The surface this nanobody covered combined a patch of aromatic and aliphatic side chains with an acidic turn and several exposed arginines. It belonged to a transcription elongation factor GreA/GreB C-terminal domain-containing protein from a Chloroflexota bacterium.

Here is the target sequence: MTTIVCDRDTVKVGSRVRVLFSDGEEEYTIVGVEDADAVSRRISMESPLAVALLGHGAGEQVKVRAPGGLRAVTILDIASIY

And here is the starting nanobody, our first reference: QVQLVESGGGLVQAGGSLTLSCVASGRTSSIDAMGWFRQAPGKEREFVAAIDLIDGSTNYADSVKGRFTISRDDAKNTVYLQMNSLKPEETAVYYCAAQNLFGGRDRPNDYAYWGQGTQVTVSS

Predicted starting complex, target first:
């Protein structure tokens, strides 16, 4: 039985997002606040990084404020965890 | 990629003062907050204090407000917790933690990096 997974064009809660910072690639899963586990790269939908990513699509660049200044974050890939 | 090393724990009499230090090393440029949590035997880890490394704002647990001060030295990648008027119930292992672009300052599950902990014992 073939299950069709609807690949979303934008970042949502439940998305697994591969991103590019200036110093490398990271992968995060955006989850609800109660499901956050930062050690496992499961970040809360309320986190500054998640807020910046939500609603954006692959190829887009967002800026996130960090102590070293604004950090550019490019969305490389978006997948559902389903 | 980030190591946190606590120091400054020890034995102190009730009413006394103690300063904890936490030194961050490694890939520290994207850490946006550092905080302190504590865990007494048989209890869950609880939030003590945090400092936002972007704007310098601080958060404290209600139980420590007015007695504890969190501060930082950006040149040394170090955060301090000044603890005054210590009470015996504040005996615990104190952990330093850091967030890398993540949300709630008082939520341990939002901290990606953790130190080994330093014991604080307050005798009556």
């Amino acid at each position: 039985m073939t299950t069709i997974v609807c690949d979303r064009d934008t970042v949502k809660v439940g998305s697994r997002v591969r991103v590019l910072f200036s110093d490398g690639e990271e992968e995060y899963t955006i989850v609800g606040v109660e499901d956050a586990d930062a050690v496992s790269r499961r970040i809360s939908m309320e986190s500054p990084l998640a807020v910046a990513l939500l609603g954006h699509g692959a190829g887009e660049q967002v800026k996130v404020r960090a102590p070293g200044g604004l950090r550019a974050v490019t969305i490389l890939d978006i997948a559902s965890i389903y | 990629q980030v190591q946190l090393v606590e120091s400054g724990g020890g034995l102190v009499q009730a009413g006394g003062s103690l300063t904890l230090s936490c030194v961050a090393s490694g890939r520290t440029s994207s850490i946006d907050a550092m905080g302190w949590f504590r865990q007494a035997p048989g209890k869950e880890r609880e939030f003590v204090a945090a400092i936002d490394l972007i704007d310098g704002s601080t958060n404290y647990a209600d139980s420590v407000k007015g007695r504890f001060t969190i501060s930082r030295d950006d040149a040394k990648n170090t955060v301090y917790l000044q603890m005054n008027s210590l009470k015996p119930e504040e005996t615990a292992v104190y952990y330093c933690a850091a967030q890398n672009l993540f949300g709630g300052r008082d939520r341990p599950n939002d901290y990606a990096y953790w130190g080994q902990g330093t014991q604080v014992t307050v005798s009556s």

Nothing was measured at the bench; every structure and every outcome was computed. Residues are numbered sequentially along each chain, not by an antibody scheme.

At the outset, the binder's R27 in CDR1 formed salt bridges with target D23 and E26, while I54 in CDR2 lay against target R65, A66 and P67. From CDR3, L101 met target F21, L49 and V64, and F102 met target Y28, A38 and I43. Each variant was built on the best design so far, the reference, and compared with it.

## Position 53

With L to F at position 53 in place, predicted binding was about the same as for the reference. This CDR2 leucine had only grazed target P67, and the larger ring settled against it. Elsewhere, binder L101 gained target Y28 and I43 but lost F21 and its backbone hydrogen bond with L49, while binder F102 traded target Y28 for P48. The gains and losses may have cancelled, and the edit was not kept.

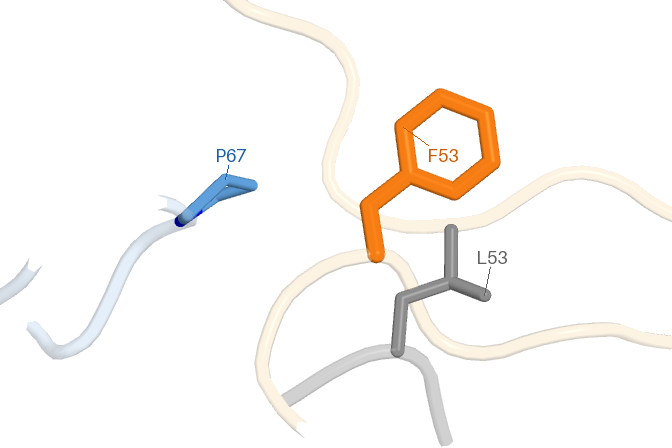
L to F at position 53 beside target P67, with the old side chain gray, the new one orange and the target's residues blue. Here and below, any dashes link polar atoms that lie close in one sampled model; only those that persist from model to model count as bonds in the text.

## Positions 30, 31 and 111

The variant with S to P at position 30, I to V at position 31 and Y to D at position 111 was predicted to underperform the reference by a wide margin. The original residues had made only light contacts: S30 with target R71, I31 with target P67, and Y111 with target A38 and V39. The variant could not be placed reliably. Proline may have constrained CDR1, or aspartate unsettled CDR3, but no single edit could be blamed, and none was kept.

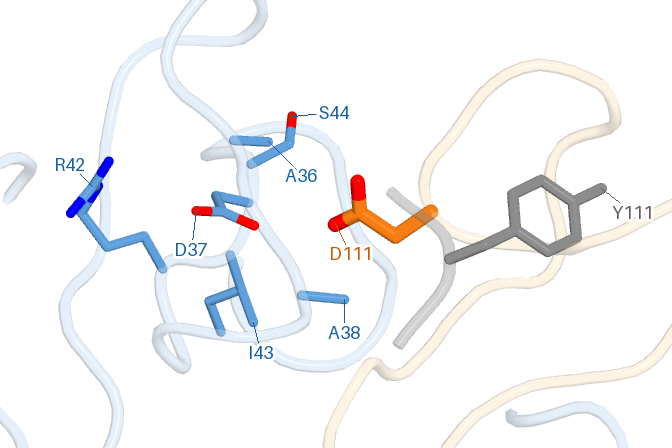
Y to D at position 111, with target A36, D37, A38, R42, I43 and S44.

## Position 30

For S to V at position 30, the computed verdict was a neutral change. Serine had brushed target R71, and valine brushed both R71 and D23. Valine apparently reached too short a distance to bury much surface, and the reference stayed as it was.

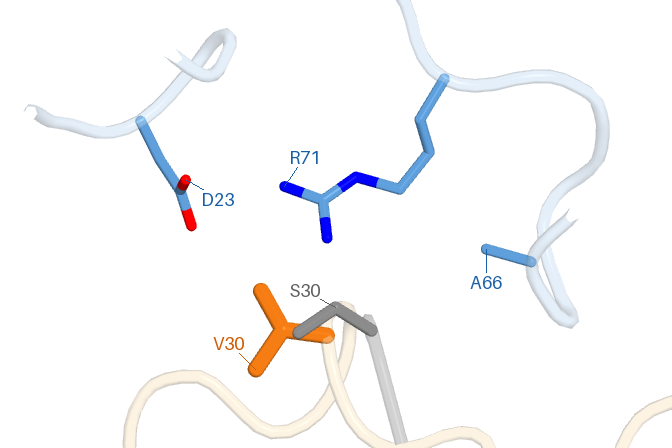
S to V at position 30, with target D23, A66 and R71.

## Position 111

The prediction for Y to F at position 111 placed it below the reference. This CDR3 tyrosine had only skimmed target A38 and V39, yet without its hydroxyl the binder had no dependable placement. Such slight contacts did not explain the loss. Tyrosine stayed.

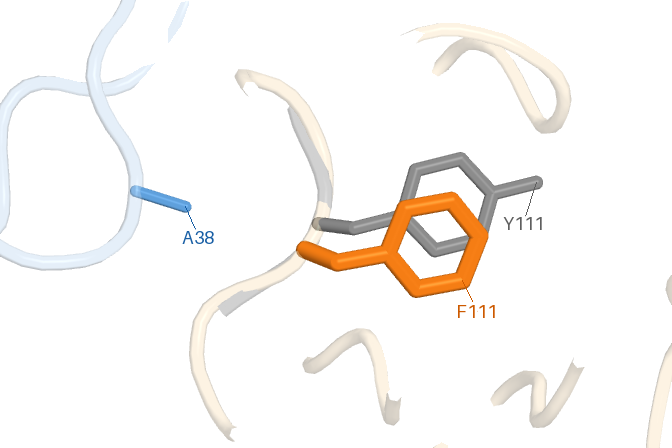
Y to F at position 111, with target A38.

## Positions 30 and 101

Swapping S to W at position 30 and L to Y at position 101 left a stronger predicted binder. Where serine had hardly reached target R71, tryptophan spread across F21, A66, R71 and V73. Its broad ring suits both hydrophobic side chains and the flat face of an arginine.

In CDR3, Y101 gave up leucine's contacts with target F21 and V64 and the backbone bond with L49. It instead hydrogen-bonded to target Y28 and rested against Y28, I43 and L49, while binder F102 lost its original partners. Tryptophan's new coverage was a plausible source of the gain, though the edits were not separated. Both went into the new reference.

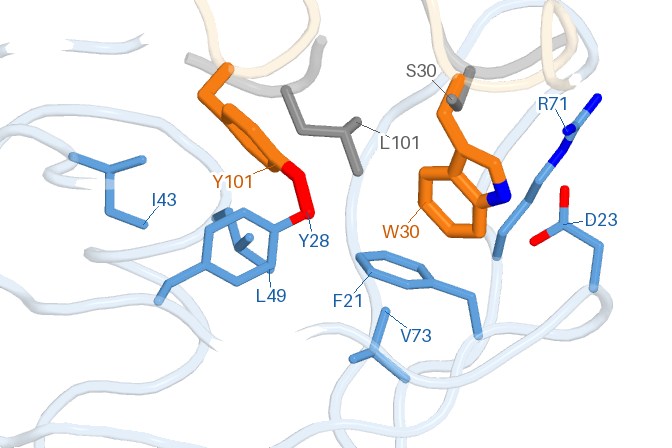
L to Y at position 101 and S to W at position 30, with target F21, D23, Y28, I43, L49, R71 and V73.

## Positions 29 and 54

With S to Y at position 29 and I to M at position 54 in place, modelled binding was weaker than for the reference. Binder S29 had hydrogen-bonded to target R71, whereas tyrosine merely leaned on it. Methionine covered target R65, A66 and P67 as isoleucine had. The lost bond was the more visible suspect, but either edit could have contributed, and both were dropped.

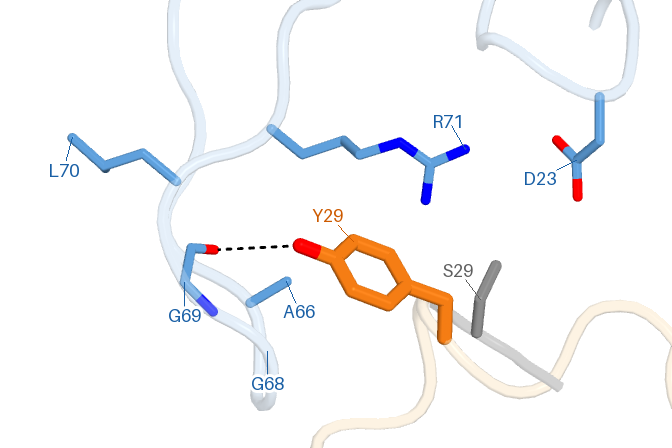
S to Y at position 29, with target D23, A66, G68, G69, L70 and R71.

## Positions 27 and 29

The variant with R to Y at position 27 and S to G at position 29 fell far short of the reference in predicted binding. Binder R27 had paired with the acidic target residues D23 and E26, and S29 had bonded to target R71. No trustworthy arrangement emerged afterwards. Removing a positive charge while making CDR1 more flexible may have loosened the loop's hold. Neither edit was kept.

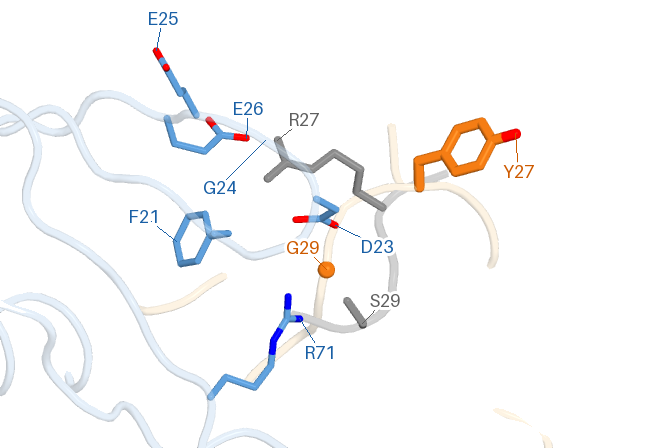
R to Y at position 27 and S to G at position 29, with target F21, D23, G24, E25, E26 and R71.

## Positions 101, 102 and 103

For Y to L at position 101, F to N at position 102 and G to Y at position 103, the computed verdict was a large improvement. The restored leucine left target Y28 and I43, lay against F21, L49 and A66, and recovered its backbone hydrogen bond with L49. Binder F102 had rested on target P48, while the smaller asparagine sat lightly beside A38, I43, S47 and P48. Glycine had made no lasting contact, but Y103 reached target S47.

CDR1 also gained hydrogen bonds, from S29 to target D23 and from W30 to target S22. Moving the aromatic ring one place along CDR3 may have let both loops sit better. The edits shared the credit and were carried forward together.

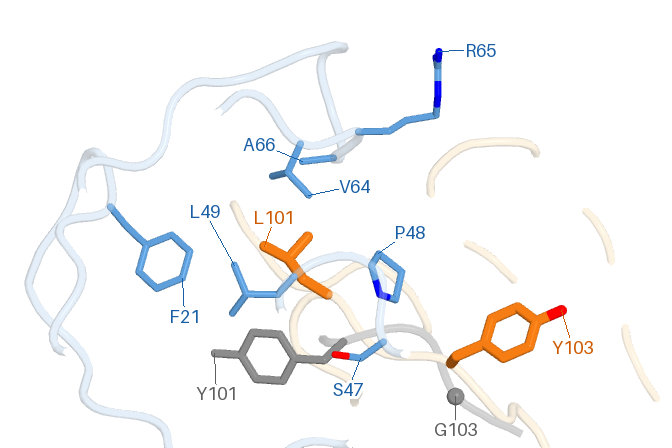
Y to L at position 101 and G to Y at position 103, with target F21, S47, P48, L49, V64, R65 and A66.

## Position 110

Modelling placed D to N at position 110 below the reference. Both side chains made only glancing contact with target A36 and A38. Farther off, binder L101 lost target F21 and A66 and picked up I43, while binder D32 gained target P67. The charge may have helped shape CDR3 and so position the leucine. Aspartate was retained.

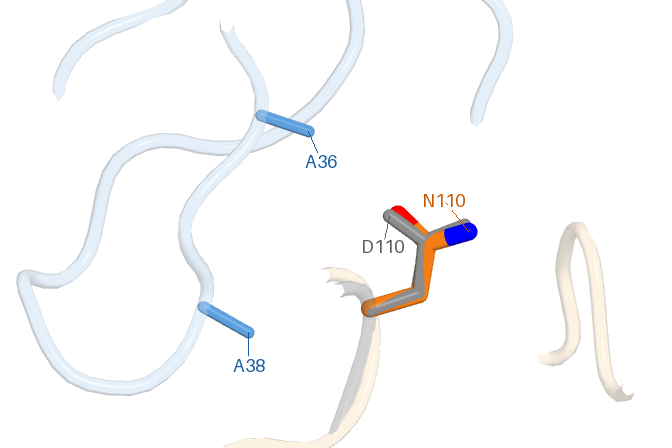
D to N at position 110, with target A36 and A38.

## Position 29

Swapping S to I at position 29 left a much weaker predicted binder. Serine had hydrogen-bonded to target D23 and, through the backbone, to R71. Isoleucine only pressed against R71, and neighbouring binder W30 lost its bond to target S22. A branched, greasy side chain seemed a poor fit in this polar network, so serine stayed.

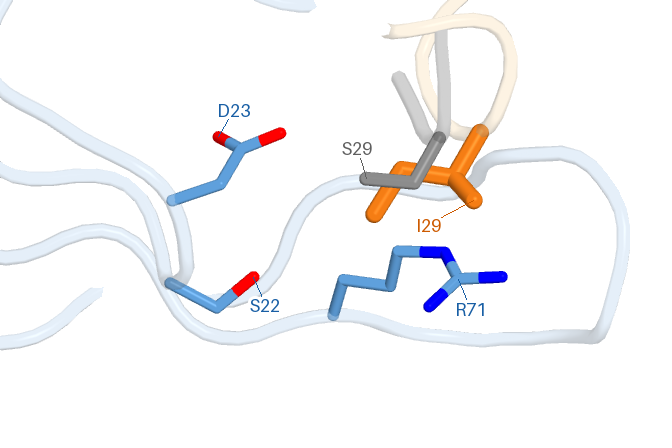
S to I at position 29, with target S22, D23 and R71.

## Position 100

Once N to F at position 100 was made, recognition of the target was predicted to improve. Asparagine had hydrogen-bonded to target Y28. Phenylalanine gave that up to lie against target F21, which binder W30 and L101 already touched, and binder Y103 gained a hydrogen bond to target S44. Burying the target's ring more fully, together with that new bond, probably outweighed the loss. This variant became the reference.

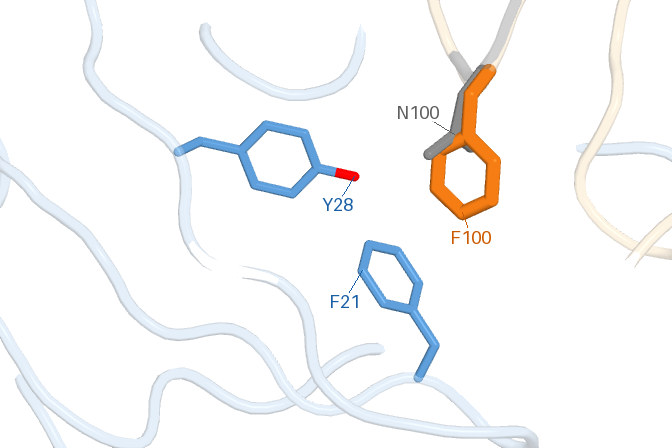
N to F at position 100, with target F21 and Y28.

## Positions 30, 102 and 103

With W to I at position 30, N to F at position 102 and Y to G at position 103 in place, predicted binding was far weaker than for the reference. Tryptophan had covered target F21, A66, R71 and V73 and bonded to S22 and D23; isoleucine only brushed D23 and R71. Glycine surrendered tyrosine's bond to target S44 and its close fit against S44, E46, S47 and P48. Binder F102 regained target Y28, A38 and I43, apparently too little compensation. All were discarded.

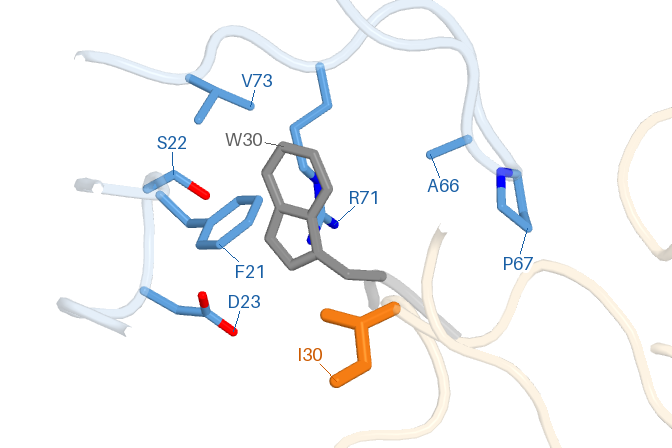
W to I at position 30, with target F21, S22, D23, A66, P67, R71 and V73.

## Positions 54 and 101

The variant with I to F at position 54 and L to I at position 101 greatly underperformed the reference in computed binding. Position 54 kept the same partners. Binder L101 had touched target F21, L49, V64 and A66, but isoleucine reached only P48 and L49, and CDR1 lost hydrogen bonds from S29 and W30. Branching nearer the backbone may have spoiled the fit, although the phenylalanine could not be ruled out. Neither edit was kept.

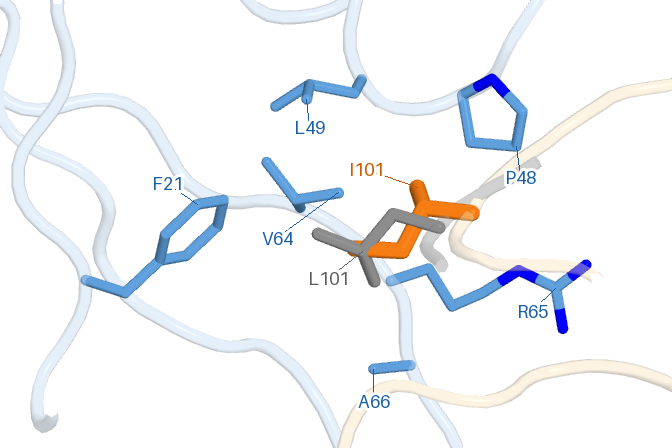
L to I at position 101, with target F21, P48, L49, V64, R65 and A66.

## Positions 27, 30 and 100

For R to K at position 27, W to L at position 30 and F to W at position 100, the predicted result was a large setback. Lysine kept the salt bridge to target E26 but lost the bridge to D23 and the bond to its backbone. Leucine held target F21 and R71 without tryptophan's wider reach or hydrogen bonds. Binder W100 left target F21 to bond with Y28. Binder S29 also lost its bond to target R71, and L101 its contact with target A66. Modest losses seemed to add up, and the reference stood.

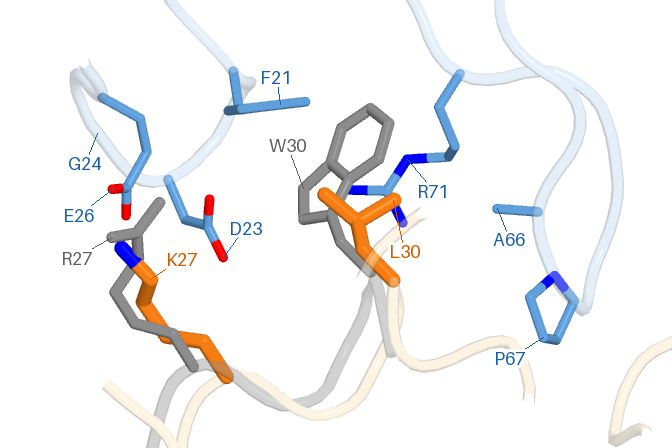
W to L at position 30 and R to K at position 27, with target F21, D23, G24, E26, A66, P67 and R71.

## Position 102

The prediction for N to Y at position 102 put it far below the reference. Asparagine had lightly touched target A38, I43, S47 and P48, while tyrosine grazed only P48. Binder D32 gained target P67, but R27 and W30 lost hydrogen bonds to target D23, and Y103 lost its bond to target S44. A bulky ring here may have disturbed the seating of both loops. Asparagine stayed.

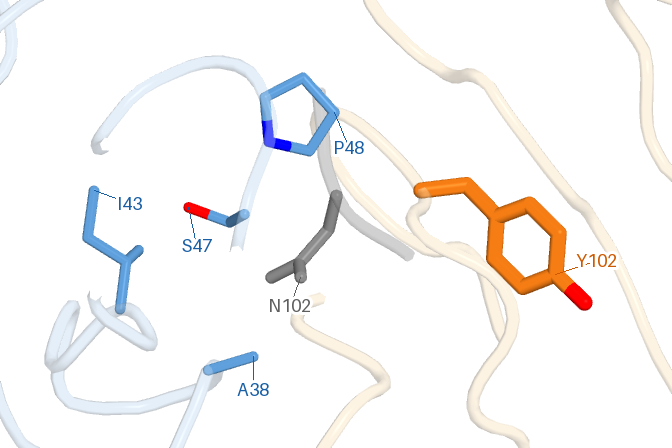
N to Y at position 102, with target A38, I43, S47 and P48.

## Position 27

Swapping R to Y at position 27, this time alone, left a weaker predicted binder. Tyrosine still lay against target D23 and bonded to its backbone, but a neutral ring could not replace the salt bridges with D23 and E26. Binder W30 also lost its bond to target D23. That suggested the charge itself mattered, and arginine was retained.

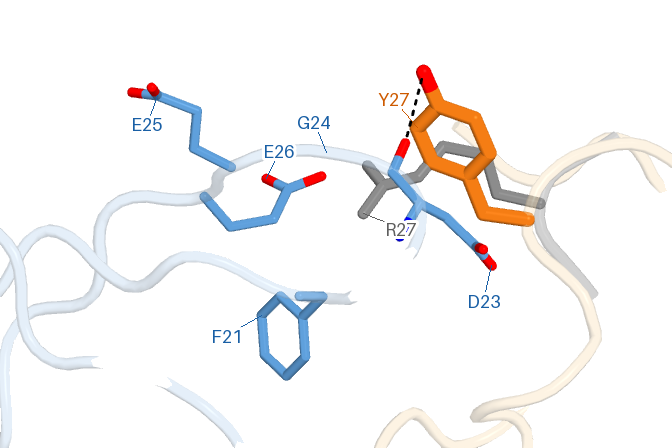
R to Y at position 27, with target F21, D23, G24, E25 and E26.

## Positions 29, 32 and 113

Once S to Y at position 29, D to Y at position 32 and Y to L at position 113 were made, recognition was predicted to deteriorate sharply. Binder S29 had bonded through its backbone to target R71, D32 had skimmed target P67, and Y113 had hydrogen-bonded to target R41. The variant's placement was too uncertain to read new contacts. Crowding in CDR1 and the missing hydroxyl at position 113 were both possible causes. None of the edits was kept.

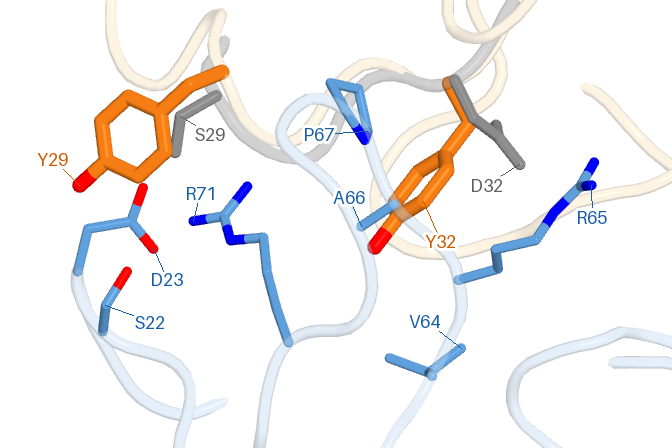
S to Y at position 29 and D to Y at position 32, laid onto the earlier design's pose, with target S22, D23, V64, R65, A66, P67 and R71.

## Positions 54 and 100

With I to L at position 54 and F to I at position 100 in place, expected binding was about level with the reference. Leucine covered the same target R65, A66 and P67. Binder I100 lost target F21 and only grazed Y28, and binder W30 lost its bond to target D23. New hydrogen bonds, from binder S29 to target R71 and between the backbones of binder L101 and target L49, may have made up the difference. The reference was unchanged.

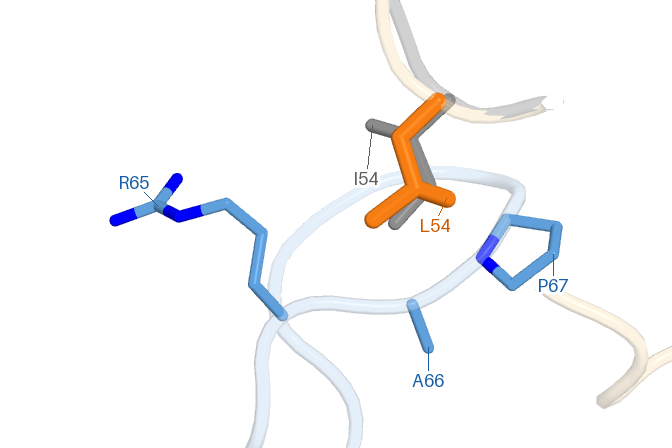
I to L at position 54, with target R65, A66 and P67.

## What the predictions favored

The best design overall carried S to W at position 30, N to F at position 100, F to N at position 102 and G to Y at position 103. It was predicted to bind far better than the start, with a confidently modelled interface.

Here is its sequence: QVQLVESGGGLVQAGGSLTLSCVASGRTSWIDAMGWFRQAPGKEREFVAAIDLIDGSTNYADSVKGRFTISRDDAKNTVYLQMNSLKPEETAVYYCAAQFLNYGRDRPNDYAYWGQGTQVTVSS

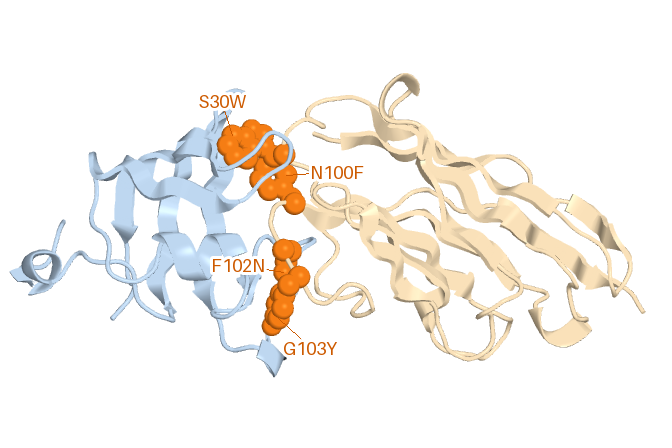
The whole final complex, with the target pale blue, the binder pale orange and the side chains that differ from the start as orange spheres.

So what did this target want? The predictions favored a hydrophobic cluster around target F21, built from a broad tryptophan at binder position 30, leucine at 101 and phenylalanine at 100, although isoleucine at 100 did about as well alongside leucine at 54. Beside that cluster, they favored arginine at binder position 27 for target D23 and E26, and a small, polar serine at 29 for target R71.

Along CDR3, they favored a modest asparagine at position 102 followed by tyrosine at 103, covering target S44 and E46 to P48. Binder R107, N109, A112 and Y113 extended the interface to target V33, A38 and R41, while a hydrophobic side chain at binder position 54 covered target R65 to P67.

The predictions argued against bulk at binder positions 29 and 102, against removing the charge at 27 or 110, and against removing the hydroxyl at 111. Variants that shrank W30 or put isoleucine at 101 also fared badly, though always in company with other edits. Even binder residues that scarcely met the target, such as N102, D110 and Y111, were not free to change without a predicted cost.